Side-chain replacements in a minibinder for a Streptomyces cupin protein

The target is a cupin domain-containing protein from Streptomyces.

Target sequence: MRVNTPGEADVFTTATGAMTSLATPSRGTSEVSAWTVHMPAHSRGPLHSVDREQVWLPLSGTLTIEVDGEDRSVAPGQAAILPAGEPRQIRTGEEAAEVVVCMANHCLATVTATGEVRQVPWTE

Starting binder sequence: SKEALELLEKFEKLAEKNAKELEANREKNPEVYEEMKEEFIKLRKKYAAKVKEQYEQSAEKGQEAIEEMRELIIEFKRQFGKILAKHLMNFF

This is the structural model for those sequences.
């Protein structure tokens, strides 16, 4: 049994928010990854896909998630199930959001607009 | 020792892999490439010195130096990931 406590080395800051790695392959997991996401209010990520199914669980703040042109709200106490390979865009409104994300180990992300495939450092 | 030498070689291979990944951004992401390169050169230099110091101490310190070399390699990889996240990653 292992308890990970995140430090500065586990925080990945991007242009639109911050991810904090908690449980990932390099941090001791063999099957499942989990991290937290902080999104500021009025944030918009790009349309993208991930080659693994993800579960997005807001702890505070409400997300709007667009899939196949359709918006859905996800509030604290709810969970969004994002299928592998399906493009999505994630946004916040008036409140910042704190989210737990769970996924099977190892993924690649694809930016829909360019087709560029990227490794996702906070999940490694 | 053989183990310490293998870790030194592992660091050098990882540093070269990261350098190649960075270089691919010269054309794809030219607006951020020079800043990323500057940050990577500093990062590589810092961790090369730390890994080399532990390698040179491995005859005296044994497994303590070996384990520190392993941790430095992991830290180097994570710090490179932070450079990528800062400059190339959008939120998703």
């Amino acid at each position: 049994m292992r308890v990970n406590t995140p430090g500065e080395a586990d925080v990945f800051t991007t242009a639109t928010g911050a991810m904090t790695s908690l449980a990932t392959p390099s941090r001791g997991t063999s099957e499942v990854s989990a991290w937290t996401v902080h999104m500021p209010a009025h944030s918009r990520g790009p349309l993208h896909s991930v080659d693994r199914e993800q579960v997005w669980l807001p702890l505070s703040g409400t997300l709007t998630i667009e899939v196949d042109g359709e918006d859905r709200s996800v509030a604290p106490g709810q969970a969004a199930i994002l299928p592998a390979g399906e493009p999505r865009q994630i946004r916040t409104g008036e409140e910042a959001a704190e989210v737990v994300v769970c996924m099977a180990n190892h993924c690649l992300a694809t930016v829909t607009a360019t087709g560029e495939v990227r490794q996702v450092p906070w999940t490694e | 020792s053989k183990e310490a030498l293998e870790l030194l070689e592992k660091f050098e291979k990882l540093a070269e892999k990261n350098a190649k990944e960075l270089e691919a951004n010269r054309e794809k992401n030219p607006e951020v490439y020079e800043e990323m390169k500057e940050e990577f050169i500093k990062l590589r230099k810092k961790y090369a010195a730390k890994v080399k110091e532990q390698y040179e101490q491995s005859a005296e310190k044994g497994q303590e130096a070996i384990e520190e070399m392993r941790e430095l390699i992991i830290e180097f990889k994570r710090q490179f990931g932070k450079i990528l996240a800062k400059h190339l990653m959008n939120f998703f």

All structures and outcomes described here are computed predictions, and none has been measured.

1. What is the effect of A85Y on the binder's affinity for the target? Predicted affinity falls sharply. Ala85, in the binder's third helix, rests against the target's Phe12, whereas the tyrosine mutant cannot be placed on the target reliably. A space that suits a methyl group probably cannot hold an aromatic ring, and the starting design stays.

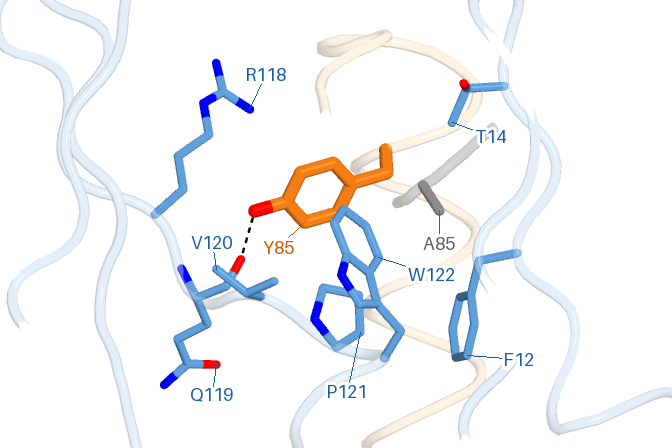
A85Y with target residues including Phe12, Pro121 and Trp122, showing the old side chain in gray, the new one in orange and the target in blue. In every panel, a dashed line is a polar contact in that particular model; the discussion ignores those that don't recur across predictions.

2. What consequence does K28H have for binding? Essentially none is predicted. Lys28, in the binder's first helix, only grazes the target's Glu116, and histidine does the same. So faint a contact seems to leave little at stake, and Lys28 is retained.

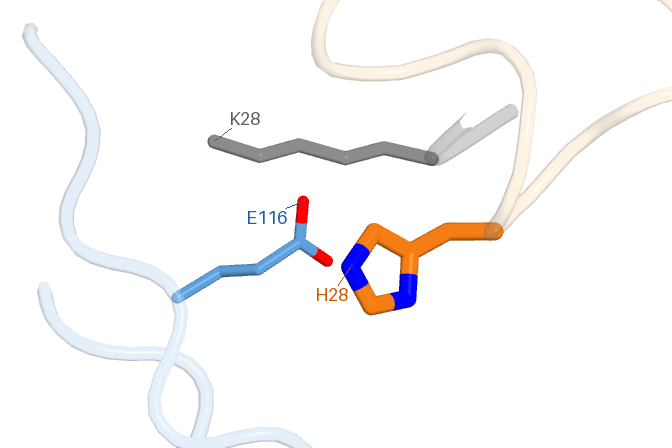
K28H beside the target's Glu116.

3. Gain, loss or no change from N29P? No real change in predicted binding. The binder's loop residue Asn29 brushes the target's Glu116, while proline makes no lasting contact, and binder Lys28 comes near the similarly charged target Arg118. Asparagine apparently contributes little, but proline offers no advantage and is not adopted.

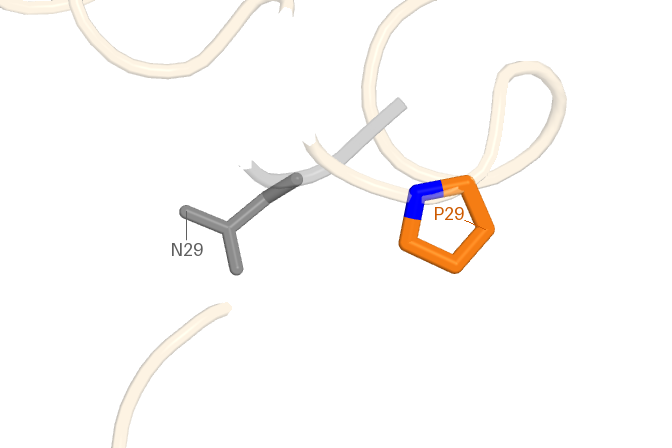
N29P, with the old binder laid onto the new pose and no target residue near enough to draw.

4. Is N29H bad news for binding? No, predicted binding rises. Where Asn29 scarcely reaches the target's Glu116, histidine hydrogen-bonds to it and to target Arg118. Its ring can both donate and accept hydrogen bonds, which plausibly suits an acid and a base lying side by side. This mutant becomes the best design so far.

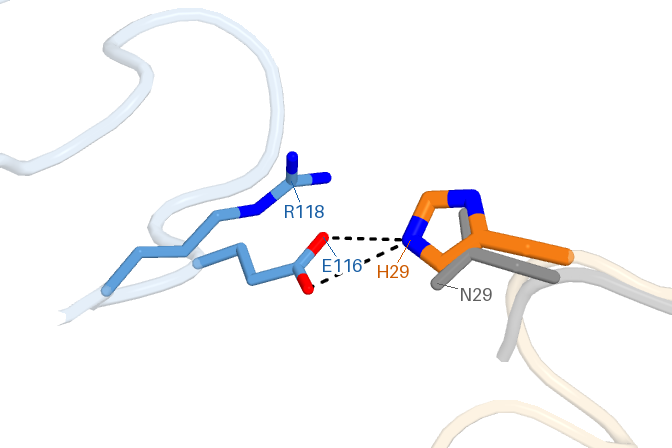
N29H with the target's Glu116 and Arg118.

5. Is the K82Y mutant worth pursuing? No, it is predicted to bind far worse than the best design so far. Lys82, in the binder's third helix, hydrogen-bonds to the target backbone at Glu8 and Val11 and lies against Ala9 and Phe12. Tyrosine yields no dependable bound arrangement, perhaps because a rigid ring cannot reproduce the reach of lysine's flexible chain and amino group.

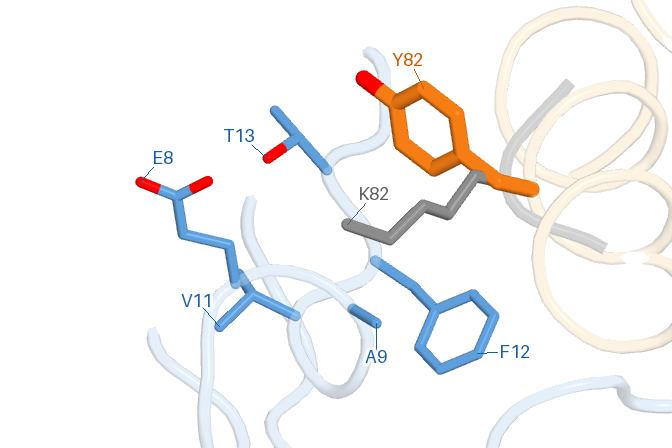
K82Y among the target's Glu8, Ala9, Val11, Phe12 and Thr13.

6. Does R78K strengthen the binder's hold on the target? No, modelled binding gets weaker. Arg78, in the binder's third helix, hydrogen-bonds to the side chain and backbone of target Ser26 and lies against the positive Arg27 next to it. Lysine trades these bonds for a salt bridge to target Asp10 and packing on Ala9 and Phe12, yet remains near Arg27. It seems to give up the Ser26 bonds without escaping the repulsion, and it is dropped.

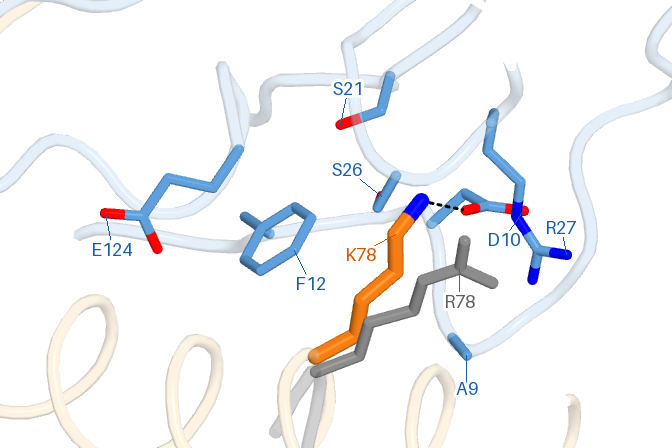
R78K with target residues including Asp10, Phe12, Ser26 and Arg27.

7. How does R78N affect affinity? Predicted affinity increases. Asparagine also leaves target Ser26, but it hydrogen-bonds to the target's Asp10 and Ala9 backbone and touches Phe12. Target Arg27 now forms a salt bridge with binder Glu71 and packs with binder Ile74, although binder Ala85 loses its contact with Phe12. Removing the positive charge, which lysine preserves, probably lets Arg27 settle against the helix. R78N is carried forward.

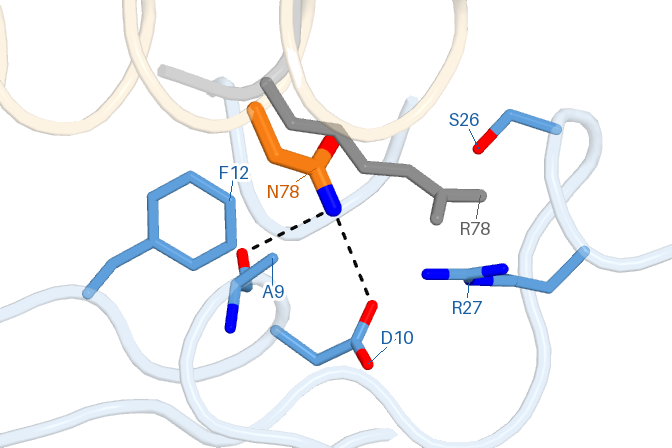
R78N with the target's Ala9, Asp10, Phe12, Ser26 and Arg27.

8. What does N90E do to binding? Computed binding is about the same. Asn90, in the binder's terminal loop, hydrogen-bonds through its backbone to target Thr16. Glutamate keeps this bond, which needs no particular side chain, and adds contact with target Pro46 to no evident benefit. Asn90 stays.

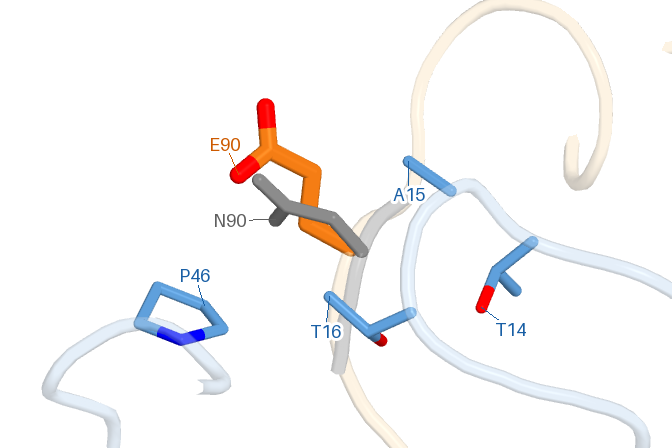
N90E near the target's Thr14, Ala15, Thr16 and Pro46.

9. Gain, loss or no change from G81Y? A large predicted loss. Gly81, in the binder's third helix, lightly touches the target's Phe12 and Pro121. Tyrosine packs against Pro121, but binder His29 loses its hydrogen bonds to target Glu116 and Arg118, and binder Asn78 loses its bond to target Asp10. The ring probably acts as a wedge that shifts the binder, so glycine remains.

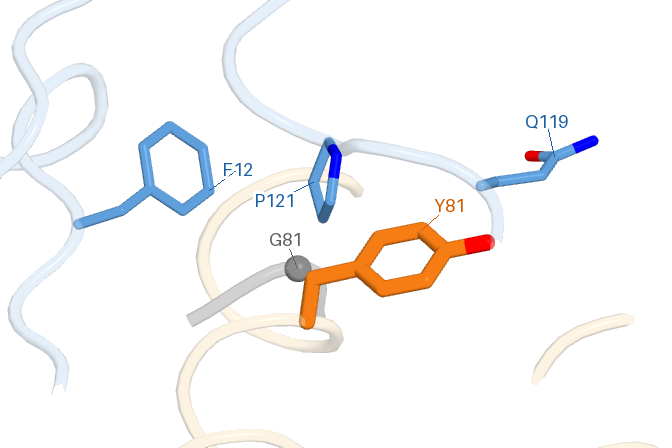
G81Y with the target's Phe12, Gln119 and Pro121.

10. Is K82I bad news for binding? Yes, predicted binding suffers badly, and no trustworthy complex emerges. Isoleucine is hydrophobic, like the stretch of Lys82 that lies on the target's Glu8, Ala9 and Phe12, but its side chain cannot hydrogen-bond to the target backbone at Glu8 and Val11. Together with K82Y, this suggests a need for both a slender chain and a charged tip. Lysine is kept.

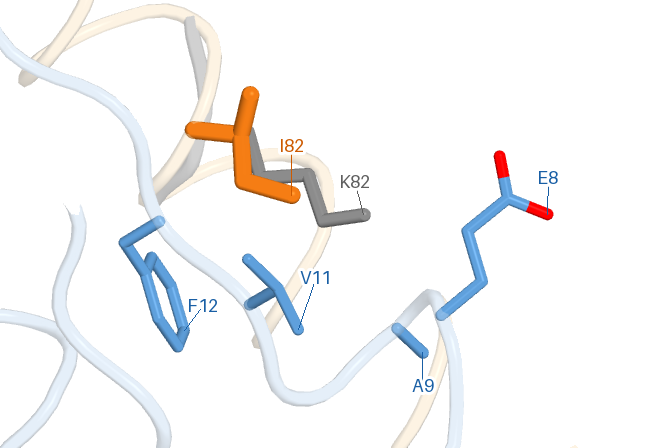
K82I laid onto the earlier design's pose, with the target's Glu8, Ala9, Val11 and Phe12.

11. Is the I74L mutant worth pursuing? No, it is expected to bind far worse. Ile74, in the binder's third helix, sits against the target's Ser26 and Arg27, while leucine only skims Ser26. The binder loses the links from Glu71 to target Arg27, Asn78 to the target's Ala9 backbone and His29 to target Arg118. New contacts, including a salt bridge from binder Lys77 to target Glu124, do not compensate. Since the side chains are isomers, shape is the likely cause.

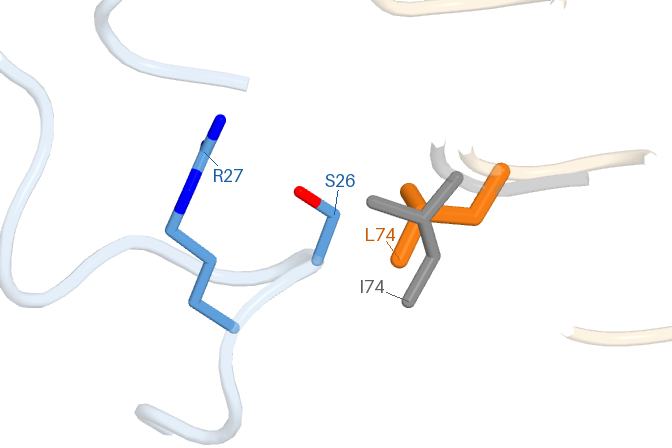
I74L beside the target's Ser26 and Arg27.

12. Does N25E strengthen the binder's hold? Yes, modelled binding is stronger. Asn25, in the binder's first helix, hardly meets target Glu116, whereas glutamate forms a salt bridge with target Arg118. Binder Lys28 also pairs with Glu116, and binder Asn78 gains packing on target Ala9. Glu25 and Lys28 each lie near a like charge too, but the attractions appear to prevail. This is now the best design so far.

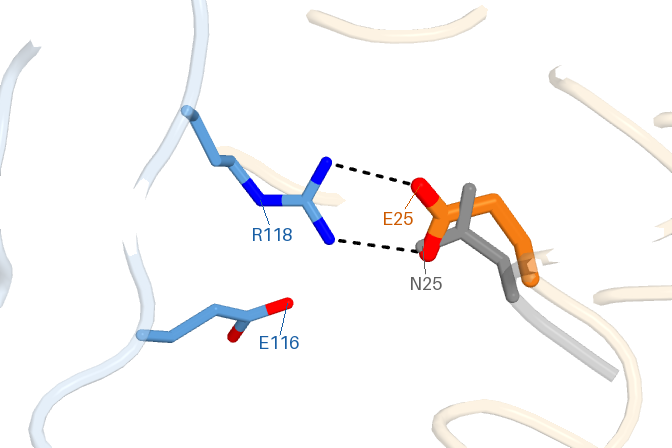
N25E with the target's Glu116 and Arg118.

13. What is the effect of L88P on affinity? The prediction shows no discernible effect. Leu88 ends the binder's third helix and leans on target Arg118, as does proline, which may be tolerated because little helix remains to disrupt. Binder Asn90 exchanges its contacts with target Thr16 and Pro46 for hydrogen bonds to Ala15, while the backbone of binder Phe92 picks up Thr16. The trade looks even, and leucine stays.

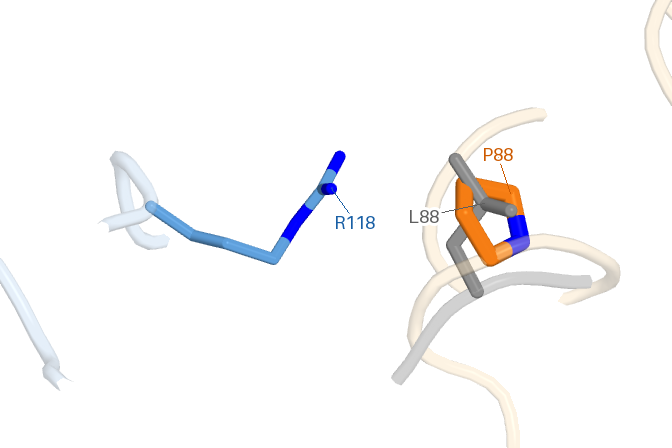
L88P beside the target's Arg118.

14. What consequence does H29Y have for binding? Predicted binding is roughly unchanged. Tyrosine keeps histidine's hydrogen bond to target Glu116 but not the one to Arg118. Meanwhile binder Lys28 no longer sits close to Arg118, and binder Lys77 gains a bond to target Ser26. These shifts may offset the loss, particularly with binder Glu25 available to pair with Arg118. His29 is retained.

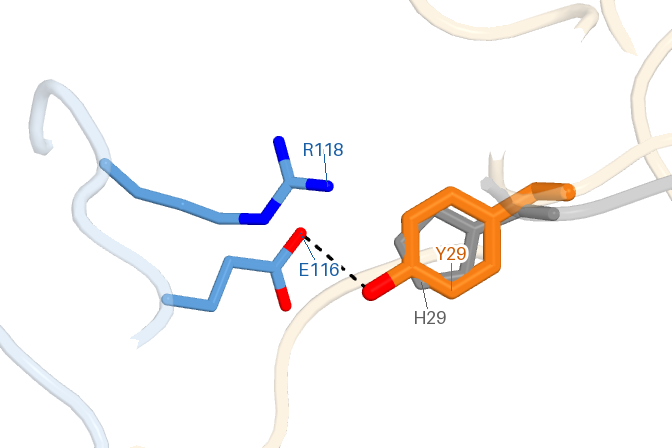
H29Y with the target's Glu116 and Arg118.

15. Gain, loss or no change from I74Q? A large loss in computed binding. Glutamine gives up isoleucine's packing on the target's Ser26 and Arg27 for a faint touch on Ser26. Binder Glu71 again loses its salt bridge to Arg27, and target Ala9 loses its packing with binder Glu75 and its backbone bond to binder Asn78. With both leucine and glutamine failing, isoleucine's branch close to the backbone seems important, and Ile74 stays.

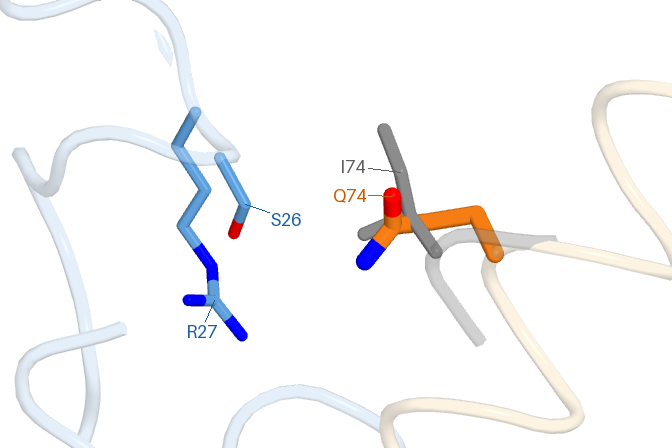
I74Q beside the target's Ser26 and Arg27.

16. Is F92Q bad news for binding? No, predicted binding improves. In the best design so far, the binder's last residue, Phe92, contacts the target's Thr16, Met19, Val37, Met39, Trp56 and Ile90, and its backbone bonds to Trp122. Glutamine keeps only Met19, Val37 and Met39, but target Thr14 gains packing from binder Met89 and a backbone hydrogen bond from binder Phe91. The contacts at position 92 alone do not explain the gain; a slimmer side chain may let the whole tail seat better. F92Q is carried forward.

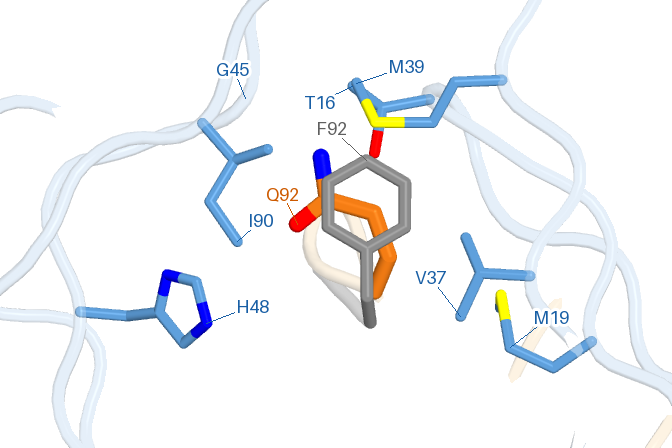
F92Q with target residues including Thr16, Met19, Val37 and Met39.

17. Is the F91W mutant worth pursuing? No, it is predicted to bind worse. Binder Phe91 nestles among the target's Pro46, His48, Ala109, Val111, Val120 and Trp122. Tryptophan adds contact with target Arg118 and a backbone bond to Thr16 but loses His48 and Val120, and binder Met89 parts from target Thr14. The larger ring probably fits this mostly hydrophobic pocket less well.

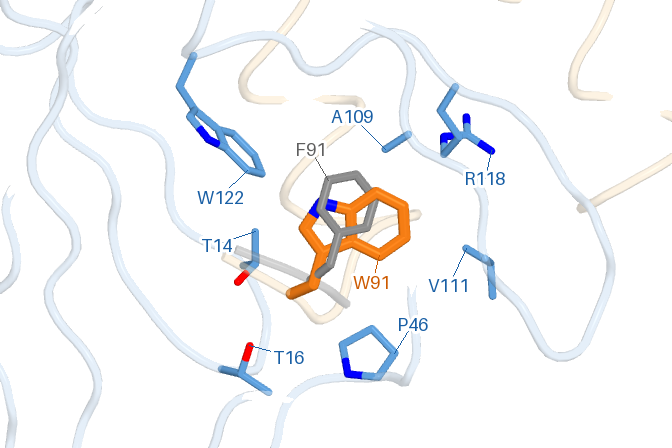
F91W with target residues including Pro46, Ala109, Val111, Arg118 and Trp122.

18. Does Q92K strengthen the binder's hold? No, modelled binding gets much weaker. Lysine leaves glutamine's place on the target's Met19, Val37 and Met39 and merely grazes Pro46. The backbone bonds from binder Lys86 and Met89 to target Thr13 and Ala15 disappear, as does the packing of Met89 on target Arg118. Burying a charge among hydrophobic residues is costly, which may be what unseats the tail. Gln92 stays.

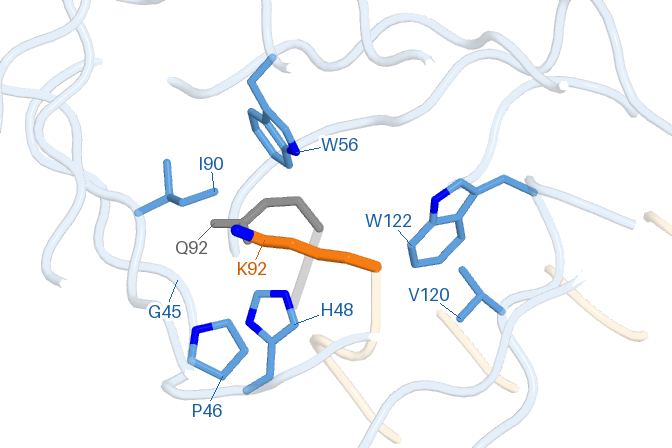
Q92K with target residues including Pro46, His48, Trp56 and Trp122.

19. How does N90F affect affinity? Predicted affinity decreases. Phenylalanine preserves Asn90's backbone bond to target Thr16 and its contact with Pro46, and it adds packing on target Ala15, so the contacts do not account for the drop. Since glutamate is tolerated here, the position may prefer a polar or less bulky side chain. The replacement is not kept.

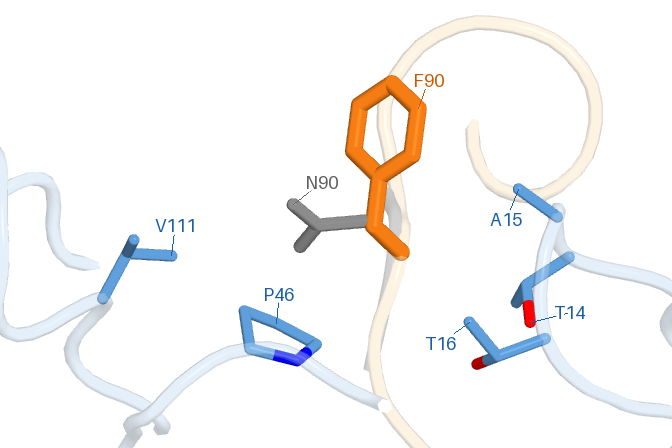
N90F with target residues including Ala15, Thr16 and Pro46.

The best design overall is N25E+N29H+R78N+F92Q, which is predicted to bind far better than the starting design and has a confidently modelled interface.

Final binder sequence: SKEALELLEKFEKLAEKNAKELEAEREKHPEVYEEMKEEFIKLRKKYAAKVKEQYEQSAEKGQEAIEEMRELIIEFKNQFGKILAKHLMNFQ

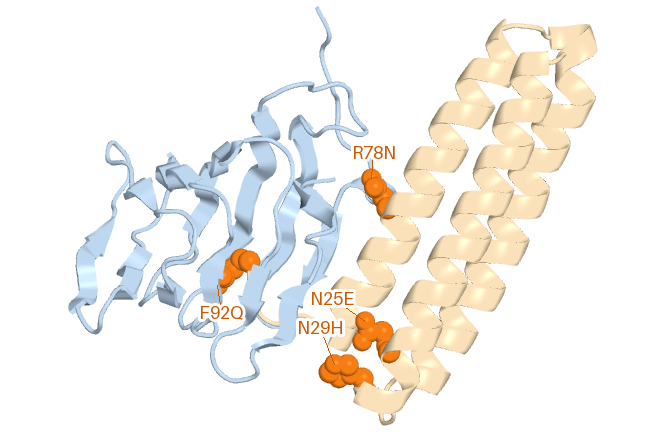
The whole final complex, with the target in pale blue, the binder in pale orange and the side chains that differ from the start as orange spheres.

The predictions favor a binder whose third helix fits closely against the target's Glu8 to Phe12 stretch and its Ser26 and Arg27 loop. That helix does best with isoleucine at 74, neutral asparagine at 78 and lysine at 82, while its Glu71 pairs with target Arg27. Binder positions 81 and 85 favor their small side chains over tyrosine. Opposite the target's Glu116 and Arg118, the preference is for an acid at binder position 25, working alongside Lys28, and a hydrogen-bonding ring such as histidine or tyrosine at 29.

Toward the binder's tail, the predictions favor backbone hydrogen bonds to the target's Thr13 through Thr16, a polar residue at 90, phenylalanine at 91 in the pocket by target Val120 and Trp122, and uncharged glutamine at 92. They argue against a positive charge at 78 or 92, extra aromatic bulk at 81, 85, 90 or 91, and replacing Lys82 or Ile74, the latter even with so close a relative as leucine.